The target is ArsR1, a transcriptional regulator of the ArsR family from Sphingomonadaceae, and the binder is a nanobody.

Target sequence: MDSSAMVEALAALGQPTRHDIYRLLARAPEGLPAGEIARHLNVAANTLSSHLGILSRAHLVSSRRAGKQVIYQADTAAASSIGTYLNGLASVTP

Starting nanobody: EVQLVESGGGLVQAGGSLRLSCVASGITISNAFMAWYRQPPGNERDWVATIARTLTIYADSVKGRFTVSRDNAKNTLYLQMNSLEPEDTATYYCWDDDNQIWGQGTLVTVSS

Predicted structure:
Amino acid sequence: MDSSAMVEALAALGQPTRHDIYRLLARAPEGLPAGEIARHLNVAANTLSSHLGILSRAHLVSSRRAGKQVIYQADTAAASSIGTYLNGLASVTP
Amino acid sequence: EVQLVESGGGLVQAGGSLRLSCVASGITISNAFMAWYRQPPGNERDWVATIARTLTIYADSVKGRFTVSRDNAKNTLYLQMNSLEPEDTATYYCWDDDNQIWGQGTLVTVSS
């Protein structure tokens, strides 16, 4: 992941609602439909759709269709890359 | 200082029930994102259930058999496990997502 993609991923997670969405999806690894995410976080459906779009473009979440529902899941590989990157920044000797 | 301590594990016959407890000290777990995980012998740690404030979410393999709950006055998370099967044999861990800490685990063995 290059520096520009990393800044985009950090910006996507740096918003409180998007951070909460990611935490919820990480702790529900089988996935959740958008309606359940909206209801749990008490977020309007259109606002949630915008946040999921930002997270998806940053490769932090993915989606699949299951009948009439779209199921979202957290992308753990992206989060692992962020963790590795931040650990590198914290190290005096990389 | 800050820790999660699981208890209530043991040996039980298939079809039996157990209630696991996870007592928090040094932190308050009311309204925290908490989860139960389990590690079967020789395998990786698998997600079991999550409680996020009032919402509970279960892995498909335990849905309808397991119930997670929380007692804020006792600062304790519970996992009620009913209709246990040998496949439920594992070390069970609680996880506090807010503080990013694991408990030490409690062993559940389900015999056929």

Residues are numbered sequentially along each chain, not by an antibody scheme. The site on the target comprises D20, R23, L24, R27, R39, H40 and L41 in helices, and A28, P29, E30 and L32 in loops. At the start, the nanobody meets the target's R23 and R27 with aspartates from CDR3, the helices and loop with hydrophobic side chains from CDR1 and CDR2, and the stretch from R27 to E30 with framework residues.

All structures and changes in binding described here come from computation, not from experiment.

## Round 1: Y58I

Y58I, in CDR2, is predicted to bind better than the starting design and becomes the running best. Both tyrosine and isoleucine only graze the target's E30, so direct contact does not explain the gain. The binder's nearby D60 now packs against E30, which suggests an indirect effect.

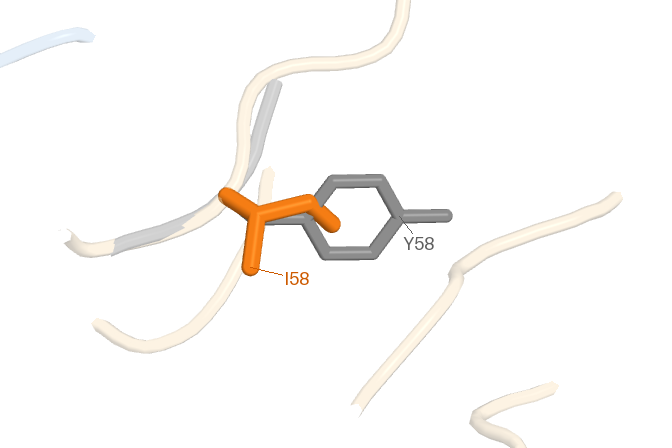
Y58I, with no target residue near enough to draw; close-ups show the old side chain in gray, the new in orange and target residues in blue. The close-ups each come from a single predicted structure, whose polar contacts are dashed; the description keeps to bonds found in a majority of the models.

## Round 2: D98S

Replacing D98 in CDR3 with serine is expected to reduce affinity sharply, and the change is dropped. The aspartate forms a salt bridge with the target's R23, which a neutral serine cannot do. The variant has no reliable pose, so blaming the lost charge is an inference.

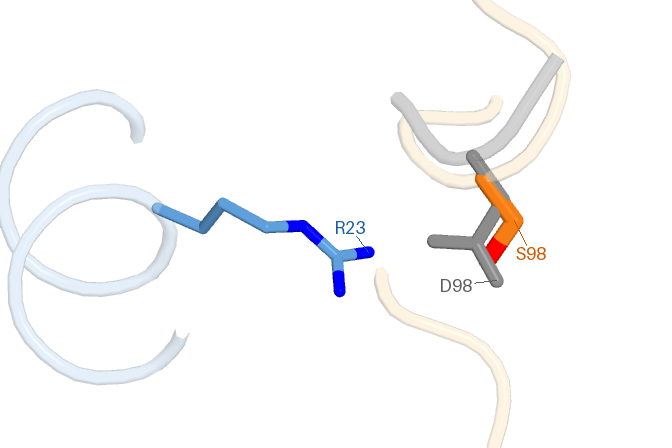
D98S beside the target's R23.

## Round 3: F33E

F33E, in CDR1, scores far below the running best and is discarded. Phenylalanine lies against the target's R23 and L24, whereas the glutamate variant cannot be placed with confidence. Although arginine is close by, the position probably needs a nonpolar surface more than a complementary charge.

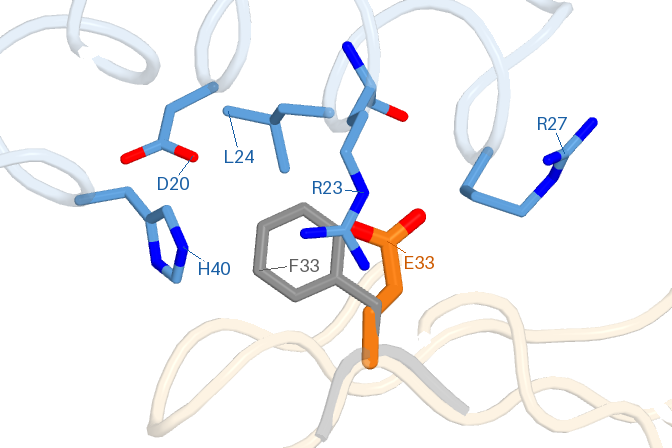
F33E, laid onto the earlier pose, among the target's D20, R23, L24, R27 and H40.

## Round 4: I57S

With I57S in CDR2, the nanobody is predicted to bind much worse, so isoleucine stays. It packs against A28 and L32 of the target's loop, which serine hardly reaches. The binder's Y37 also loses its hydrogen bond to the target's R27. A small polar side chain seems to leave this hydrophobic patch poorly covered.

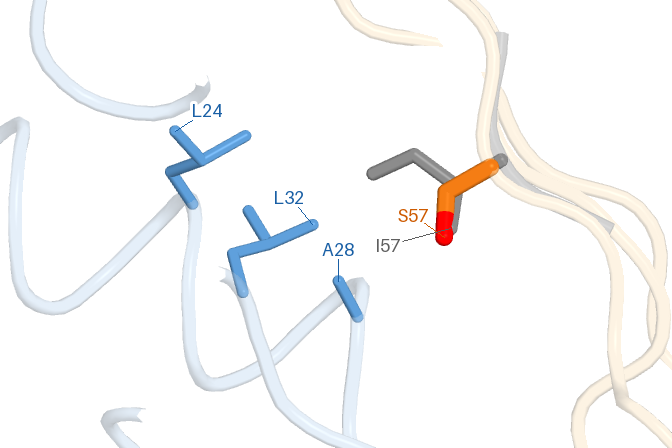
I57S near the target's L24, A28 and L32.

## Round 5: D98E

D98E scores far below the running best and is not kept. Glutamate retains the charge that pairs D98 with the target's R23, yet no dependable pose emerges. Charge alone appears insufficient: one extra methylene may misplace the carboxylate or disturb CDR3.

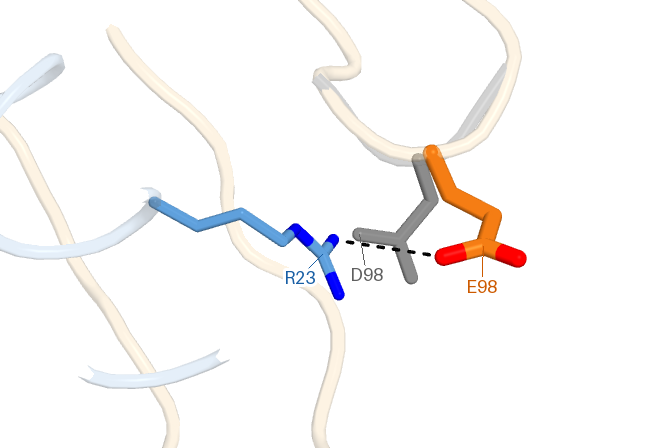
D98E next to the target's R23.

## Round 6: F33S

F33S is expected to reduce affinity greatly, and the running best stands. Serine offers little to replace the ring's packing against the target's R23 and L24, and the pose becomes uncertain. Since a neutral polar residue fares as badly as glutamate, lost hydrophobic contact is the likely common cause.

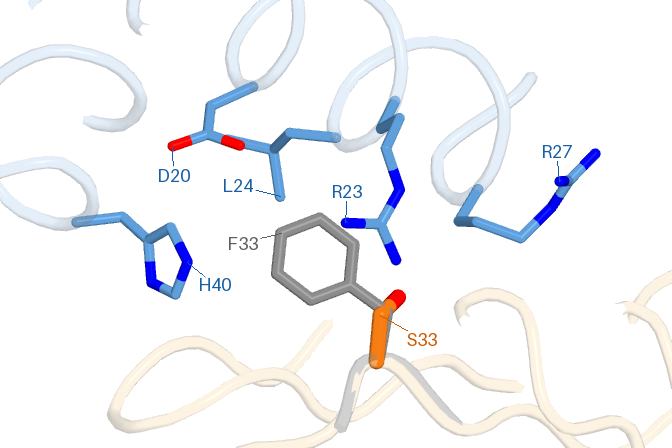
F33S, laid onto the earlier pose, with the target's D20, R23, L24, R27 and H40.

## Round 7: T50D

T50D, in CDR2, is predicted to bind far worse and is set aside. Threonine packs against the target's R27 and hydrogen-bonds to its backbone. Aspartate keeps the packing but trades that bond for a salt bridge to R27, and the pose shifts.

The binder's R53 and L55 gain packing with the target's L41 and L24, respectively, and its T54 gains a hydrogen bond to H40. However, framework residues Y37 and W47 lose their hydrogen bonds to R27, and W47 leaves P29. The new contacts apparently cannot make up for the original network.

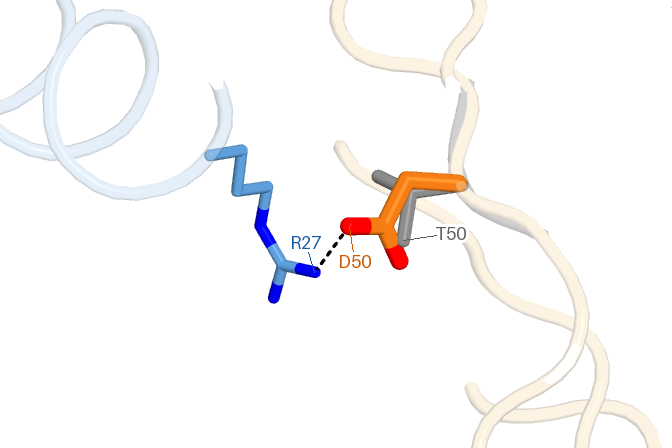
T50D at the target's R27, with the old binder laid onto the new pose.

## Round 8: D97E

The CDR3 replacement D97E scores below the running best and is not adopted. Both acids form salt bridges with the target's R23 and R27, but only aspartate also packs against R27. The pose shifts, with the same gains and losses elsewhere as in round 7. The longer side chain may preserve its charge pairs at the cost of the framework's hold on R27.

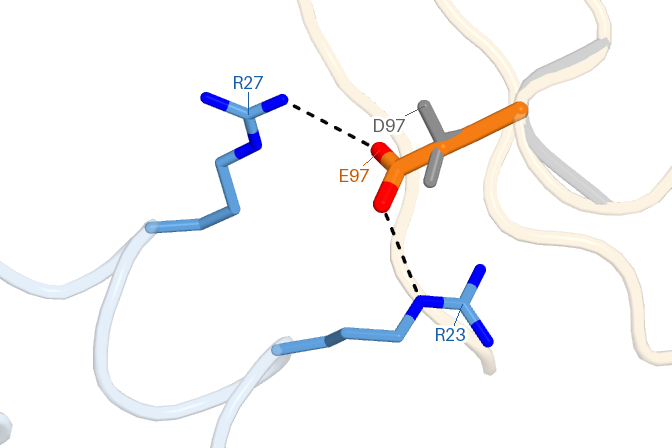
D97E with the target's R23 and R27, the old binder laid onto the new pose.

## Round 9: L55Y

L55Y, in CDR2, is expected to reduce affinity substantially, so leucine remains. Leucine rests against the target's H40, while the tyrosine variant yields no trustworthy pose. A long, rigid ring with a polar tip may fit poorly here, though no modelled contact establishes this.

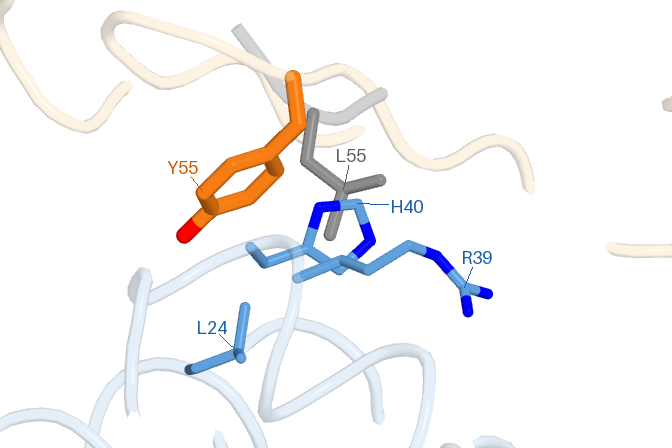
L55Y near the target's L24, R39 and H40.

## Round 10: A52W

A52W, also in CDR2, is predicted to bind better and joins Y58I in the running best. Alanine only brushes the target's H40, whereas tryptophan packs against D20, L24 and L41. The binder's F33 gains contact with the target's R27, while I57 loses contact with A28. The indole ring probably fills space that alanine leaves empty, covering hydrophobic surface on both leucines.

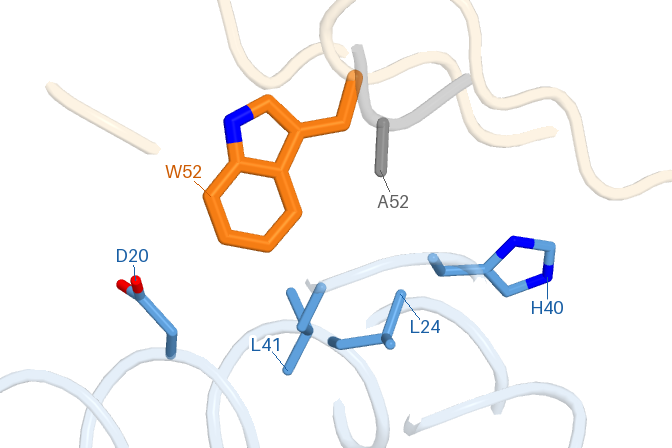
A52W among the target's D20, L24, H40 and L41.

## Round 11: D98Y

D98Y scores far below the new running best and is dropped. An aromatic ring can stack against arginine, but it cannot reproduce the aspartate's salt bridge to the target's R23. Without a credible pose, there is no sign that stacking compensates.

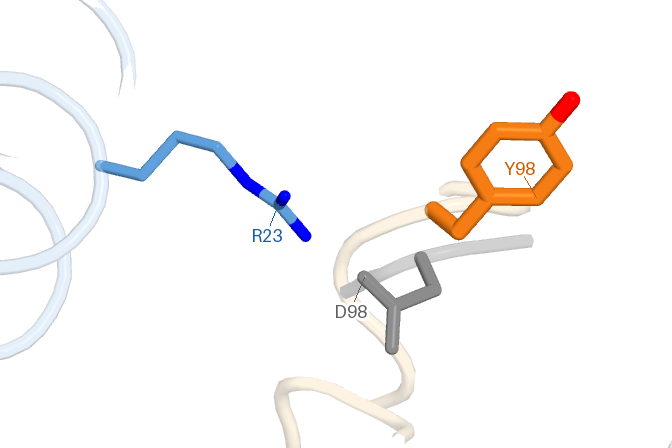
D98Y alongside the target's R23.

## Round 12: I57A

I57A is predicted to bind much worse and is not carried forward. Isoleucine packs against the target's L32, while alanine makes only a faint contact with A28. The binder's W47 gains packing against the target's R27, apparently to little benefit. Together with I57S, this suggests that being nonpolar is not enough and the side chain must also reach L32.

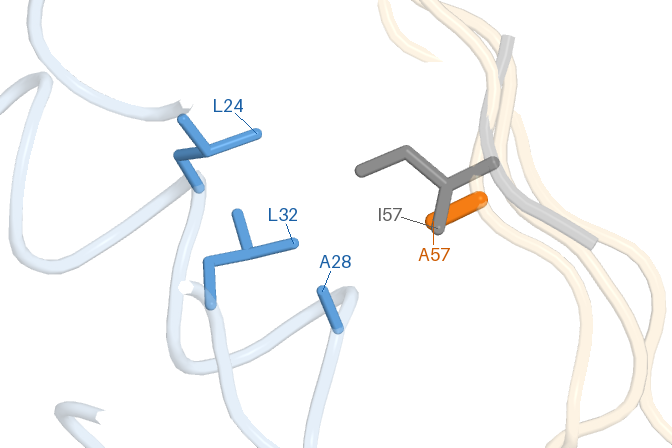
I57A near the target's L24, A28 and L32.

## Round 13: F33E

F33E, now in the design containing W52, is expected to reduce affinity severely and is discarded. Phenylalanine packs against the target's R23, L24 and R27. The variant adopts a different pose, in which glutamate forms a salt bridge with the target's R18 and packs against its I54. A salt bridge in a relocated, poorly scoring complex is no evidence that glutamate suits the original site.

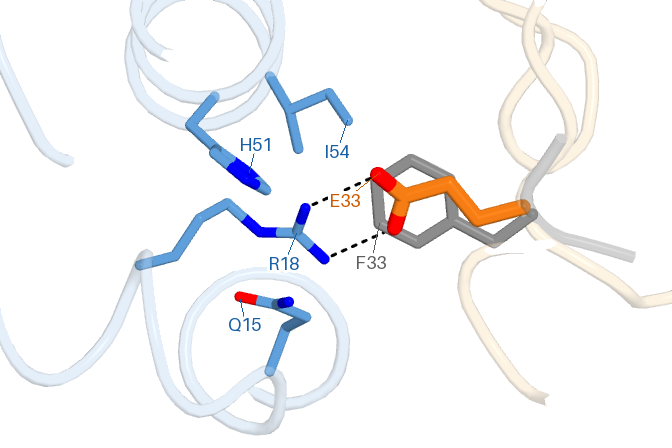
F33E with the target's Q15, R18, H51 and I54, the old binder laid onto the new pose.

## Round 14: L55I

L55I scores about level with the running best, which keeps leucine. Isoleucine preserves the packing against the target's H40 and adds L24, and the binder's I57 regains contact with A28. These additions bring no clear predicted benefit. The position seems to accept either aliphatic isomer, in contrast to tyrosine.

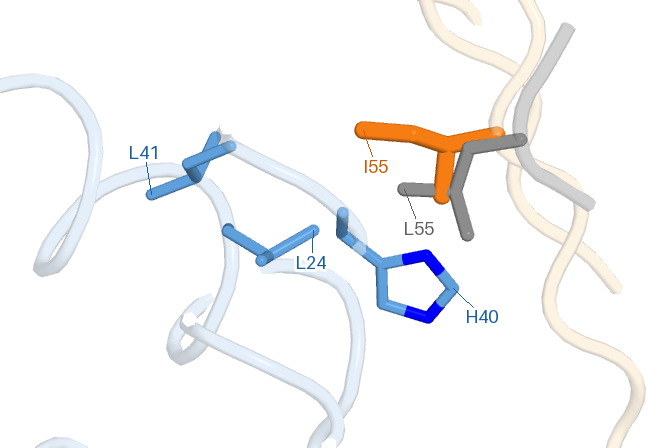
L55I beside the target's L24, H40 and L41.

## Round 15: D98W

With D98W, the nanobody is predicted to bind far worse, and aspartate is retained. Tryptophan removes the charge that pairs with the target's R23, and the complex cannot be modelled confidently. Small polar, longer acidic and aromatic replacements all fare poorly, implying that both the charge and the short reach of aspartate matter.

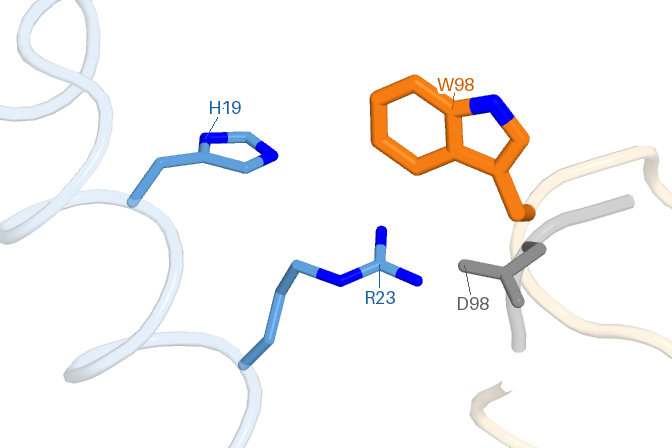
D98W near the target's H19 and R23.

## Round 16: I58V

I58V is expected to leave affinity essentially unchanged, so isoleucine stays. Valine, like isoleucine, has only marginal contact with the target's E30. Both are β-branched, and their equivalence fits an indirect role in which the extra methyl group matters little.

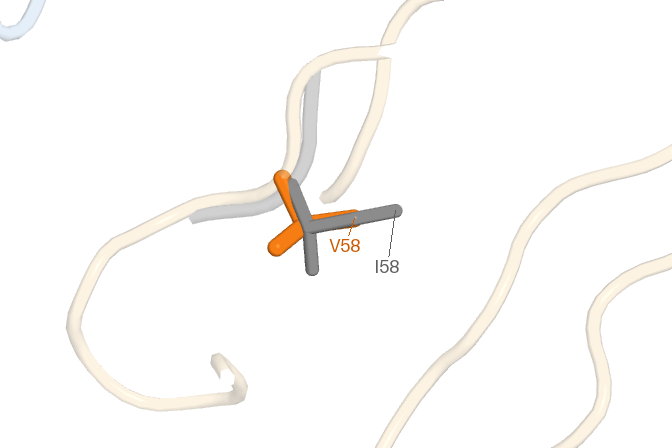
I58V, with no target residue close enough to be drawn.

## Round 17: F33L

F33L is expected to enhance affinity and enters the running best. Leucine keeps phenylalanine's packing against the target's R23 and R27 but gives up L24, so the contacts alone do not explain the gain. With the binder's W52 already covering L24, a smaller hydrophobic side chain may fit more comfortably. Unlike glutamate or serine, leucine still offers a nonpolar surface to the arginines' aliphatic stems.

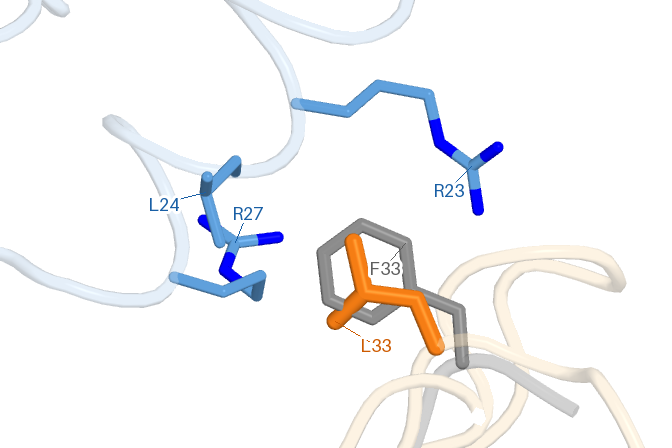
F33L against the target's R23, L24 and R27.

## The resulting design

The best design overall carries F33L/A52W/Y58I. It is predicted to bind far better than the starting nanobody, and its interface is modelled with confidence.

Final sequence: EVQLVESGGGLVQAGGSLRLSCVASGITISNALMAWYRQPPGNERDWVATIWRTLTIIADSVKGRFTVSRDNAKNTLYLQMNSLEPEDTATYYCWDDDNQIWGQGTLVTVSS

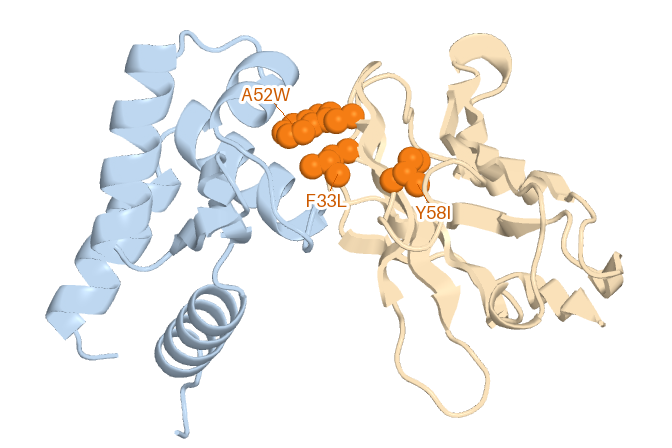
The whole final complex, with the target in pale blue, the binder in pale orange and the side chains of F33L/A52W/Y58I as orange spheres.

## What this target wants from a binder

The predictions favor an interface built around the target's R23 and R27. Short acidic side chains serve them best: the binder's D97 pairs with both, and D98 with R23. The binder's Y37 hydrogen-bonds to R27, and W47 and T50 to its backbone. W47 and D60 extend the interface along the target's loop to E30.

Around this polar core, the predictions favor hydrophobic side chains matched to the available space. On the binder, that means leucine at 33 against the arginines, tryptophan at 52 over D20, L24 and L41, leucine or isoleucine at 55 against H40, and isoleucine at 57 reaching L32. At the peripheral position 58, isoleucine or valine is preferred to tyrosine.

They disfavor polar residues at 33, small ones at 57, tyrosine at 55, glutamate at 97 and every replacement tried at 98. They also argue against an added acid at 50, where a new salt bridge comes with the loss of the hydrogen bonds around R27.